Client: How does a small helical protein grip a surface where charged groups, comfortable in water, lie beside aromatic rings and exposed loop backbone? My target is a Knr4/Smi1-like domain-containing protein from Bacillales.

Its sequence: MDFTKLNIHEKNDNAEELEILEVEKEMGGKLPALYKMILRRMNGFLLDEGVSLYGTEDICERNSTWEVSIYAQGYIAIGDDSGGTVLLMVFEENATTVIGVDAGDMDPLNGVTIAFDIAEWIEKGCQMTY

My starting minibinder, of 76 residues: DIKEIFRLFRRLKRYKKDIKYFKEKLEEDPDDPFAKRQYEILQEKYDEAYEEFKDELKDNGLSGLLDFFEIILDKV

Backbone model:
């Protein structure tokens, strides 16, 4: 996986397997496999443009704060753009698509597809427009 | 320990940005129930994280830097 197109402002070291397992236990589900693959290379980041991918130390707090289990049932927030857009994935191991929703609405039915594959989204520089 | 200070500080900055966003939503529609709820949740989470941040500074002998961090937080 290639991260060279990212204008990284802050990043964390790679996630340990125990850290990932603790998140899955706390949230009661299996994280998307592609998202875990990213965490194992870079455990969350913030780009200069404001796009953030949550790491294992933030994702549970972010999902609690956004109340994703209430407003976007069956989804998990994996990032945001620091400007009112929250990035969701279906909370299933085989999920690949990244959906953007308005933080003031949090409804996946009103969301837009940001990328059909989160790994490709990363490799293309985390563009927020399709 | 020092990593924990920066993790909490990042969280405080993030809450500040979120609070600003929902405050602006409430200026447009003061009776928006979703924005009211989010604003209240974020304020509570900010206060909790702020206390944890102060404790972490104290545990590392860095309580004297609190005013410096507050200046940065005020600019978010």
């Amino acid at each position: 996986m290639d991260f060279t197109k990212l204008n990284i402002h802050e990043k964390n070291d790679n996630a340990e397997e125990l850290e990932i397992l603790e998140v899955e236990k706390e949230m009661g589900g299996k994280l998307p496999a592609l998202y875990k693959m990213i965490l194992r290379r870079m455990n969350g980041f913030l780009l200069d443009e404001g796009v953030s991918l949550y790491g294992t130390e933030d994702i549970c707090e972010r999902n609690s704060t956004w109340e994703v289990s209430i407003y976007a049932q069956g989804y998990i927030a994996i990032g945001d753009d620091s400007g009112g857009t929250v990035l969701l994935m279906v909370f299933e191991e085989n999920a690949t698509t990244v959906i953007g929703v308005d933080a003031g609405d949090m409804d996946p039915l009103n969301g837009v597809t940001i990328a059909f594959d989160i790994a490709e989204w990363i490799e293309k520089g985390c563009q927020m427009t399709y | 320990d020092i990593k924990e200070i920066f993790r909490l500080f990042r969280r405080l900055k993030r809450y500040k940005k979120d609070i600003k966003y929902f405050k602006e939503k409430l200026e447009e529609d003061p009776d928006d129930p979703f924005a009211k709820r989010q604003y209240e949740i974020l304020q509570e989470k900010y206060d909790e994280a702020y206390e944890e941040f102060k404790d972490e500074l104290k545990d590392n002998g860095l309580s004297g830097l609190l005013d410096f961090f507050e200046i940065i937080l005020d600019k978010v």

Consultant: It has to replace the water it displaces with suitable partners. Every structure and binding outcome here is a prediction from a modelled interface, not a measurement. Each design adds mutations to the best binder so far, the template, and is compared with it.

Client: Take Arg14Glu+Lys17Tyr, in helix 1. Arg14 forms a salt bridge with target Asp58 and lies against target Arg62, a like charge; Lys17 grazes target Ser82. How is the thermodynamic favourability of binding affected?

Consultant: It is predicted to go down sharply, and no reliable bound structure emerges. Glutamate might suit Arg62, but it probably repels Asp58. The tyrosine's share is unknown.

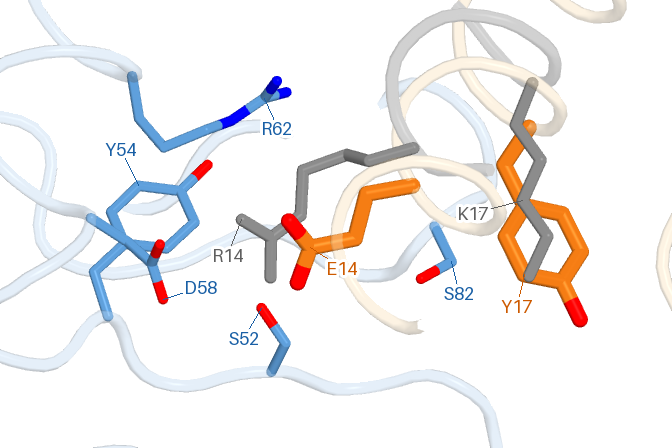
Arg14Glu+Lys17Tyr near target Asp58, Arg62 and Ser82, with old side chains gray, new ones orange and target residues blue. Each close-up shows one of several predicted models, with close polar atoms joined by dashes; the description keeps to bonds found in a majority of the models.

Client: In helix 1, Arg11 rests on target Glu61, near Arg14's bridge to target Asp58. Tell me plainly whether Arg11His+Arg14Phe helps or harms binding.

Consultant: Harms, by prediction, leaving the binder's placement uncertain. Trading two positive side chains for largely neutral rings likely leaves those carboxylates poorly partnered.

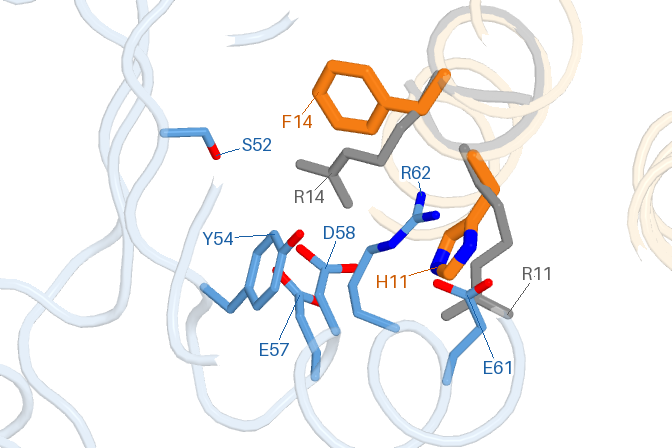
Arg11His+Arg14Phe, overlaid on the earlier pose, near target Asp58, Glu61 and Arg62.

Client: Arg14Phe+Tyr21Phe changes that bridging arginine and Tyr21, further along helix 1, which covers target Gly84 and Ala103 and hydrogen-bonds to Asp102. Would it be a gain or a loss for binding?

Consultant: A predicted loss, without a dependable pose. Both the salt bridge and the hydroxyl are removed, and this design cannot separate their effects.

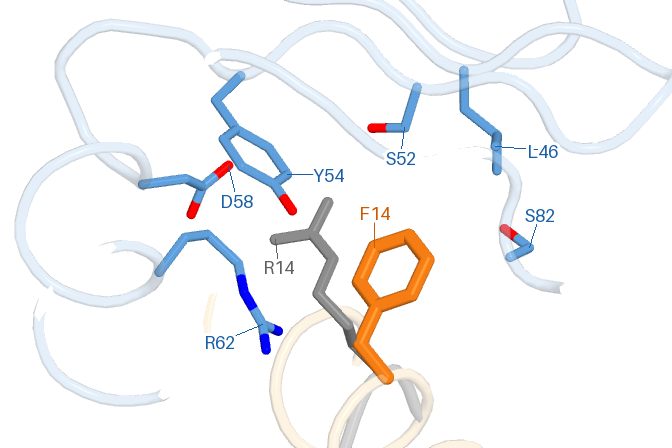
Arg14Phe, overlaid on the earlier pose, near target Tyr54, Asp58 and Arg62.

Client: In helix 1, Lys3 has no stable target contact and Lys13 just reaches target Glu10. What does Lys3Arg+Lys13Arg do to affinity?

Consultant: Raises it in the model, and this becomes the template. Arg13 forms a salt bridge with Glu10, binder Arg14 settles against target Asp58, and Arg3 has no steady partner. Charge is unchanged, so arginine's longer reach and broad guanidinium group may explain the gain, though neither mutation is tested alone.

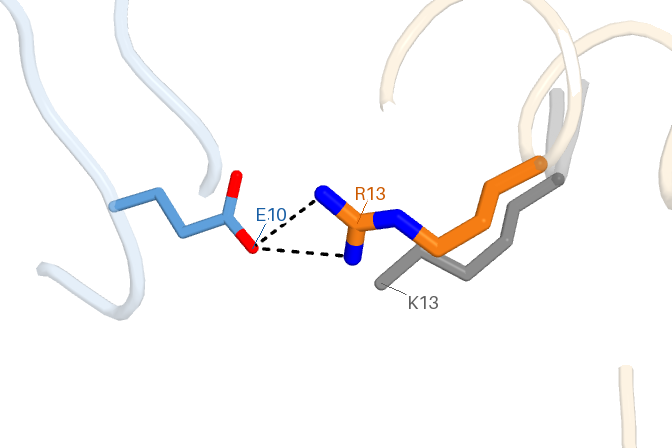
Lys13Arg beside target Glu10.

Client: Also in helix 1, Arg7 leans on target Glu57, and Phe22 on target Trp66, Ala103 and Gly104. How does Arg7Glu+Phe22Ser affect the favourability of binding?

Consultant: It goes down steeply in the prediction, with no credible complex. Glu7 would face another acid, and serine is probably too small and polar to cover the surface under the ring.

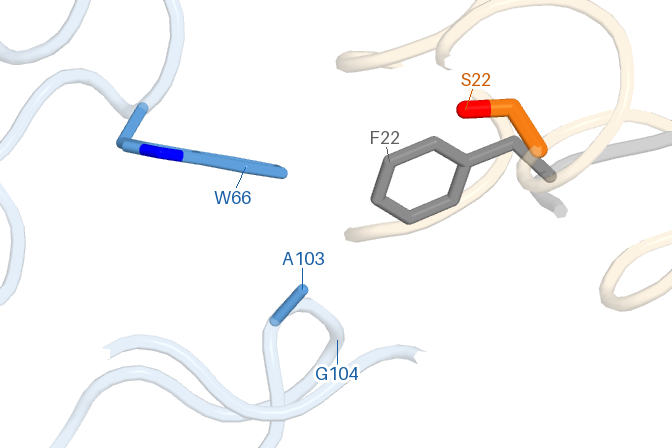
Phe22Ser near target Trp66, Ala103 and Gly104.

Client: Arg7 touches target Glu57, and Arg10, a helical turn along, bridges to target Glu57 and Asp58. Does Arg7Thr+Arg10Gln help or harm?

Consultant: It harms predicted binding greatly, and the pose is unresolved. Both replacements can hydrogen-bond, which suggests that polarity alone is insufficient beside these acids.

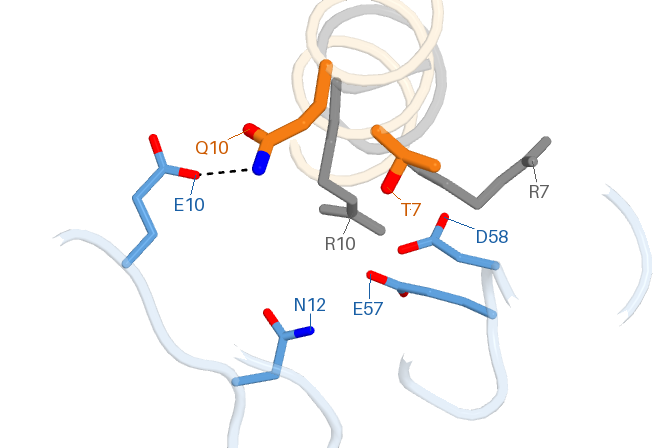
Arg7Thr+Arg10Gln near target Glu10, Asn12, Glu57 and Asp58.

Client: Would Arg10Ala+Arg11Glu be a gain or a loss? Arg10 pairs with those same target acids, and Arg11 lies on target Glu61.

Consultant: A large computed loss, with no trustworthy placement. Alanine cannot form the bridges, and Glu11 presumably adds repulsion from Glu61.

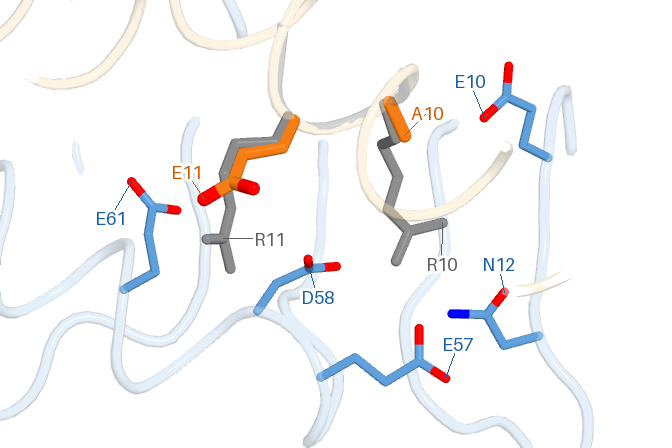
Arg10Ala+Arg11Glu, overlaid on the earlier pose, near target Glu57, Asp58 and Glu61.

Client: Phe22 covers target Trp66, Ala103 and Gly104, while Phe34, in helix 2, meets target Tyr71, Gly104 and Met106. What does Phe22His+Phe34Tyr do to affinity?

Consultant: Nothing meaningful; predicted affinity holds steady and the template stays. His22 keeps the Trp66 contact and hydrogen-bonds to the Ala103 backbone. Tyr34 keeps the old ring's contacts and bonds to the Trp66 backbone. Polar rings seem tolerated, their new bonds perhaps only repaying the cost of shedding water.

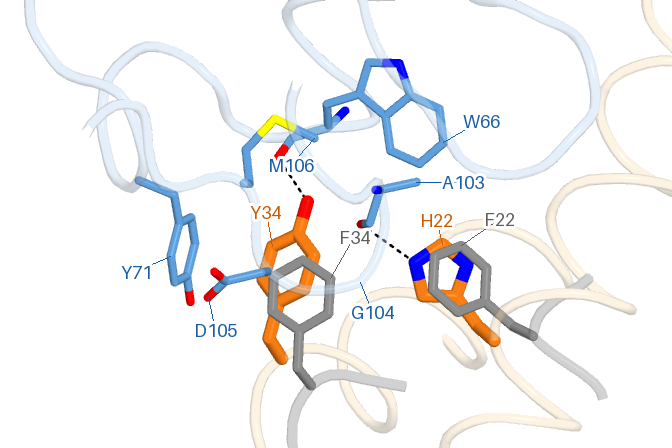
Phe22His+Phe34Tyr near target Trp66, Tyr71, Ala103 and Met106.

Client: In helix 2, Gln38 hydrogen-bonds to target Glu67 and Lys45 rests on target Thr65. How is the favourability of binding affected by Gln38Met+Lys45Arg?

Consultant: It is expected to go down. Arg45 hydrogen-bonds to target Ser64 and Thr65, but Met38 merely brushes Thr65. Binder Phe34 also loses target Met106, and binder Ile41 loses Glu67. The new bonds apparently fail to repay those losses.

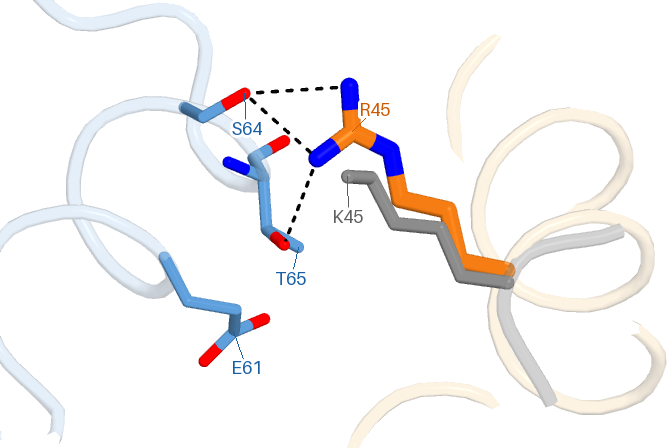
Lys45Arg near target Glu61, Ser64 and Thr65.

Client: Arg13 pairs with target Glu10, and Tyr21 contacts target Gly84, Asp102 and Ala103. Tell me plainly whether Arg13Lys+Tyr21Asn helps or harms.

Consultant: Harms badly, the prediction says, and no clear pose remains. Lysine only just reaches Glu10 in the starting design, and asparagine probably cannot span the target loops as a ring does.

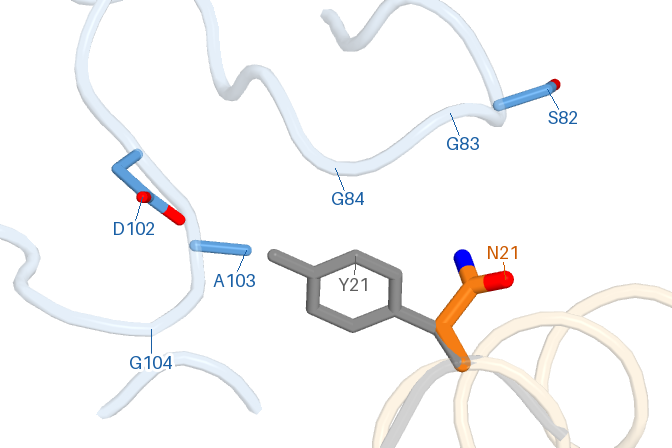
Tyr21Asn, overlaid on the earlier pose, near target Gly84, Asp102 and Ala103.

Client: Tyr21Thr+Arg37Lys changes that same ring and Arg37 in helix 2, which forms a salt bridge with target Glu67. A gain or a loss?

Consultant: A heavy predicted loss, with the complex poorly defined. Threonine offers a hydroxyl but no broad face, and lysine keeps the charge with less reach. Either could contribute.

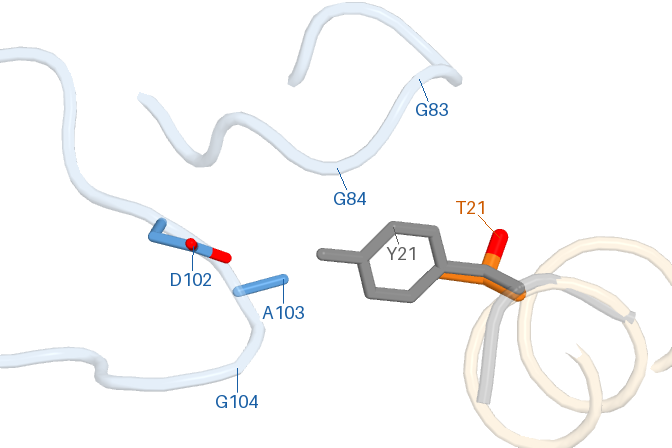
Tyr21Thr, overlaid on the earlier pose, near target Gly84, Asp102 and Ala103.

Client: Tyr21 lies over target Gly84 and Ala103 and bonds to Asp102; Phe34 touches target Tyr71, Gly104 and Met106. What does Tyr21Phe+Phe34His do to affinity?

Consultant: Raises it greatly in the prediction, so both mutations join the template. Phe21 keeps the Gly84 and Ala103 contacts without the hydrogen bond, suggesting that the ring is what matters there. His34 sits against Tyr71 and Gly104 and hydrogen-bonds to the Gly104 backbone. A compact polar ring may suit that exposed loop, but the credit belongs to the pair.

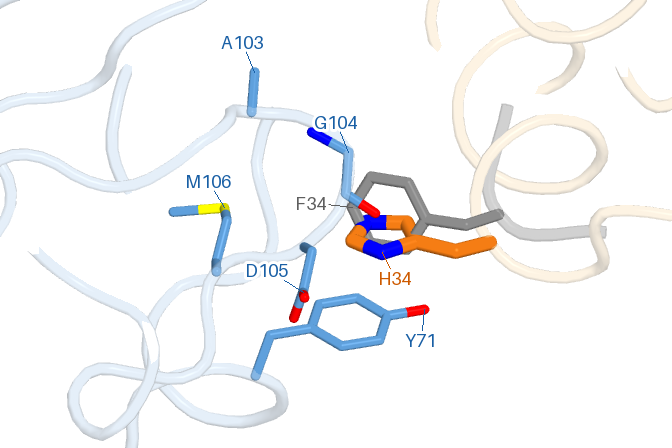
Phe34His near target Tyr71, Gly104 and Met106.

Client: Arg14 bridges to target Asp58 and lies along target Arg62; Arg37 pairs with target Glu67. How does Arg14Ser+Arg37Tyr affect the favourability of binding?

Consultant: It goes far down, as modelled. Ser14 scarcely reaches Arg62. Tyr37 touches and hydrogen-bonds to Glu67, while binder Gln38 and Ile41 lose that residue. Binder Lys17 gains a bond to target Ser82, but these hydrogen bonds seem poor substitutes for the salt bridges.

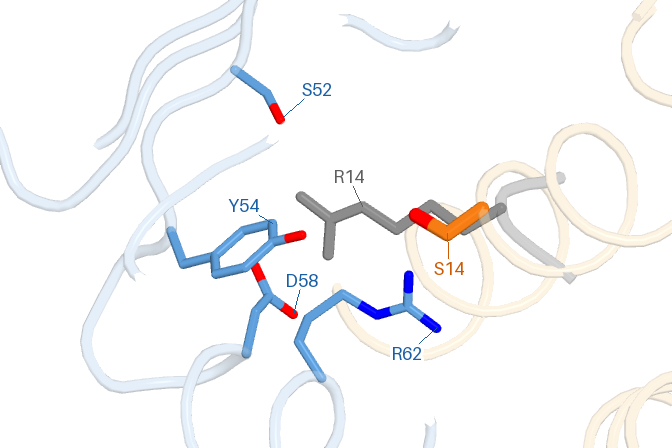
Arg14Ser near target Ser52, Tyr54, Asp58 and Arg62.

Client: Does Arg14Phe+Lys75Ser help or harm? Arg14 has its bridge to target Asp58, whereas Lys75, in helix 3, has no lasting target contact.

Consultant: It harms predicted binding severely, leaving no convincing pose. Every design replacing Arg14 fares worse, which points to that arginine, although removing Lys75's positive charge may also count.

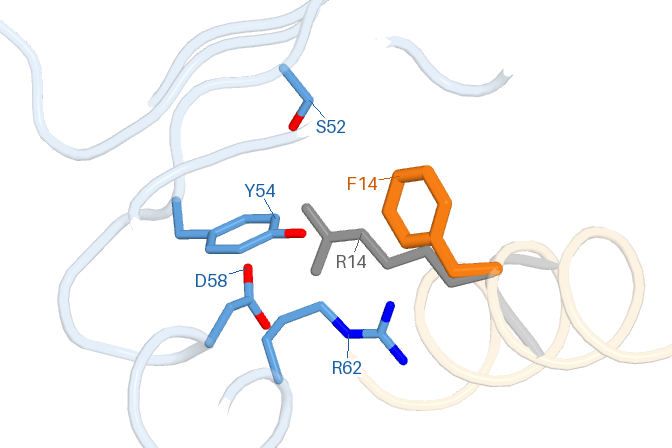
Arg14Phe, overlaid on the earlier pose, near target Ser52, Tyr54, Asp58 and Arg62.

Client: In this template Arg7 only skims target Glu57, and Arg37 bridges to target Glu67. Would Arg7Gly+Arg37Leu be a gain or a loss?

Consultant: A large predicted loss, with no settled arrangement. Leucine cannot pair with a carboxylate, and glycine removes another charge and may loosen helix 1.

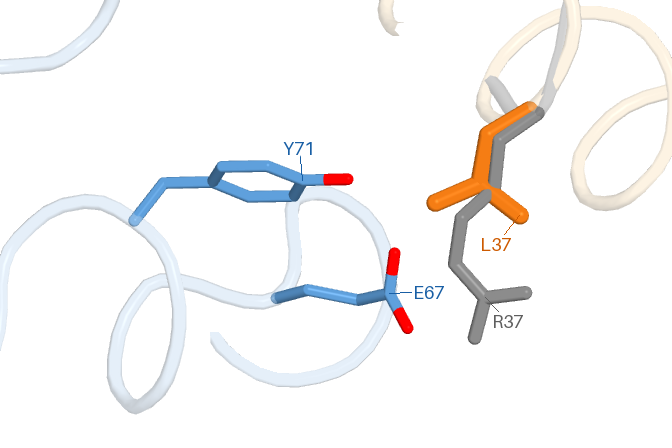
Arg37Leu, overlaid on the earlier pose, near target Glu67 and Tyr71.

Client: Neither Glu4 in helix 1 nor Ile71 in helix 3 steadily touches the target. What does Glu4Lys+Ile71Lys do to affinity?

Consultant: Raises it, by computation, making this the template. Neither lysine makes steady contact either. Elsewhere, binder Arg11 bonds to the target Glu57 backbone, binder His34 shifts its backbone bond from target Gly104 to Ala103 and meets Asp105, and binder Gln38 loses its bond to target Glu67. These shifts do not clearly explain the gain; extra positive charge may attract the acidic site from a distance.

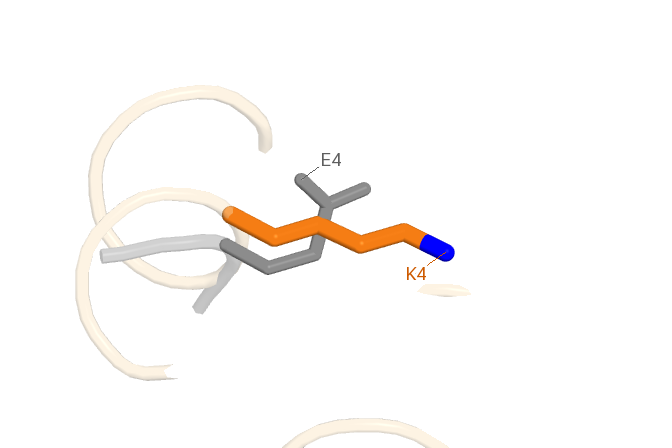
Glu4Lys, with no target residue near enough to draw.

Client: Phe21 covers target Gly84 and Ala103, and Phe22 covers target Ala103 and Gly104. How is the favourability of binding affected by Phe21Gln+Phe22Leu?

Consultant: It is predicted to drop a long way. Gln21 rests on target Gly83 instead, Leu22 hardly reaches Gly104, and binder His34 loses its bond to Ala103. Flat rings probably fit these glycine-rich loops better than flexible or branched chains do.

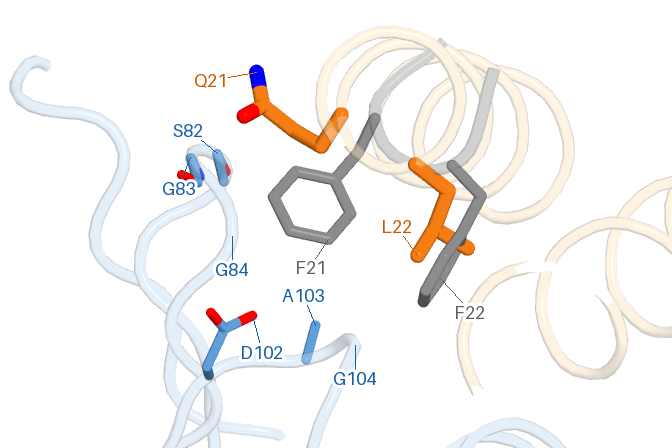
Phe21Gln+Phe22Leu near target Gly83, Gly84, Ala103 and Gly104.

Client: Arg3 now forms salt bridges with target Glu19 and Glu57, while Arg11 bonds to the target Glu57 backbone and touches Glu61. Tell me plainly whether Arg3Glu+Arg11Lys helps or harms.

Consultant: Harms, and greatly, in the model. Neither new residue holds a target contact. Binder Arg7 loses Glu57, and binder Arg14 loses target Ser52 and Tyr54. The reversed charge may push this end of helix 1 away, and lysine may not reproduce arginine's bonding geometry.

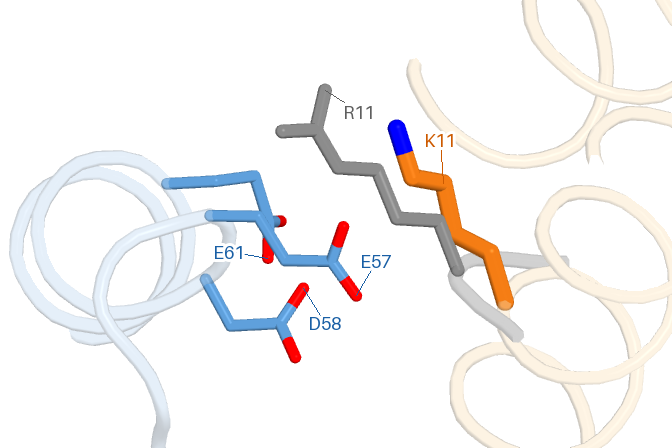
Arg11Lys near target Glu57, Asp58 and Glu61.

Client: In helix 1, Arg7 rests on target Glu57, and Tyr15 touches and hydrogen-bonds to target Glu61. Would Arg7Leu+Tyr15Arg be a gain or a loss?

Consultant: A predicted loss. Leu7 only grazes target Glu57 and Asp58. Arg15 gains a salt bridge with Glu61 but comes close to target Arg62. That repulsion, or the charge missing at position 7, may outweigh the bridge.

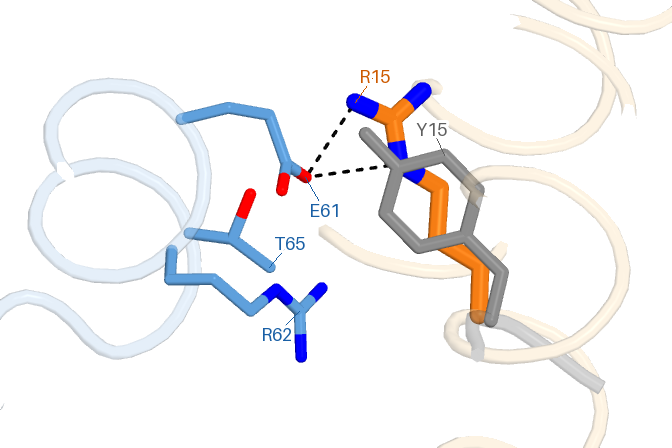
Tyr15Arg near target Glu61, Arg62 and Thr65.

Client: Which design is best overall?

Consultant: The one carrying Lys3Arg+Glu4Lys+Lys13Arg+Tyr21Phe+Phe34His+Ile71Lys. It is predicted to bind far better than the start, with a confidently modelled interface.

Its sequence: DIRKIFRLFRRLRRYKKDIKFFKEKLEEDPDDPHAKRQYEILQEKYDEAYEEFKDELKDNGLSGLLDFFEKILDKV

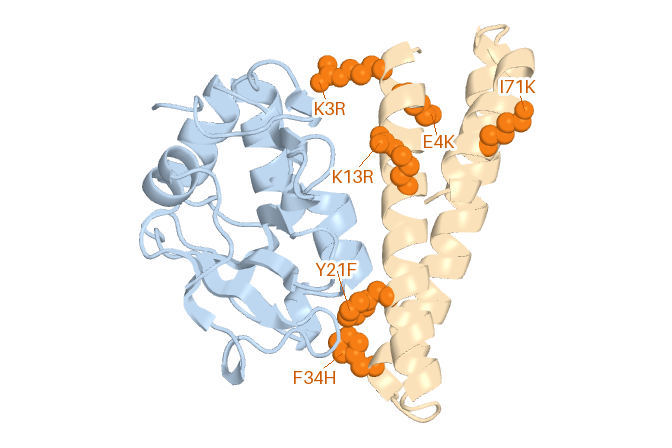
The whole final complex, with the target pale blue, the binder pale orange and side chains that differ from the start as orange spheres.

Client: So what does this target want from a binder?

Consultant: The predictions favour arginines along helix 1, at binder positions 3, 7, 10, 11, 13 and 14, facing target Glu10, Glu19, Glu57, Asp58 and Glu61. In helix 2 they favour Arg37 against target Glu67, with a polar Gln38 nearby. Extra positive charge outside the interface also seems useful. Near target Arg62, however, the best design keeps a neutral Tyr15 and an Asp18 that pairs with that arginine.

Over the target's loops, they favour rings: phenylalanine at binder position 21, phenylalanine or perhaps histidine at 22, and at 34 a histidine that can hydrogen-bond to backbone. Because the mutations come in pairs, these individual preferences are inferences. The predictions argue against placing acids opposite the target's acids, replacing bridging arginines with neutral residues, assuming lysine can stand in for them, and putting non-aromatic side chains at 21 or 22.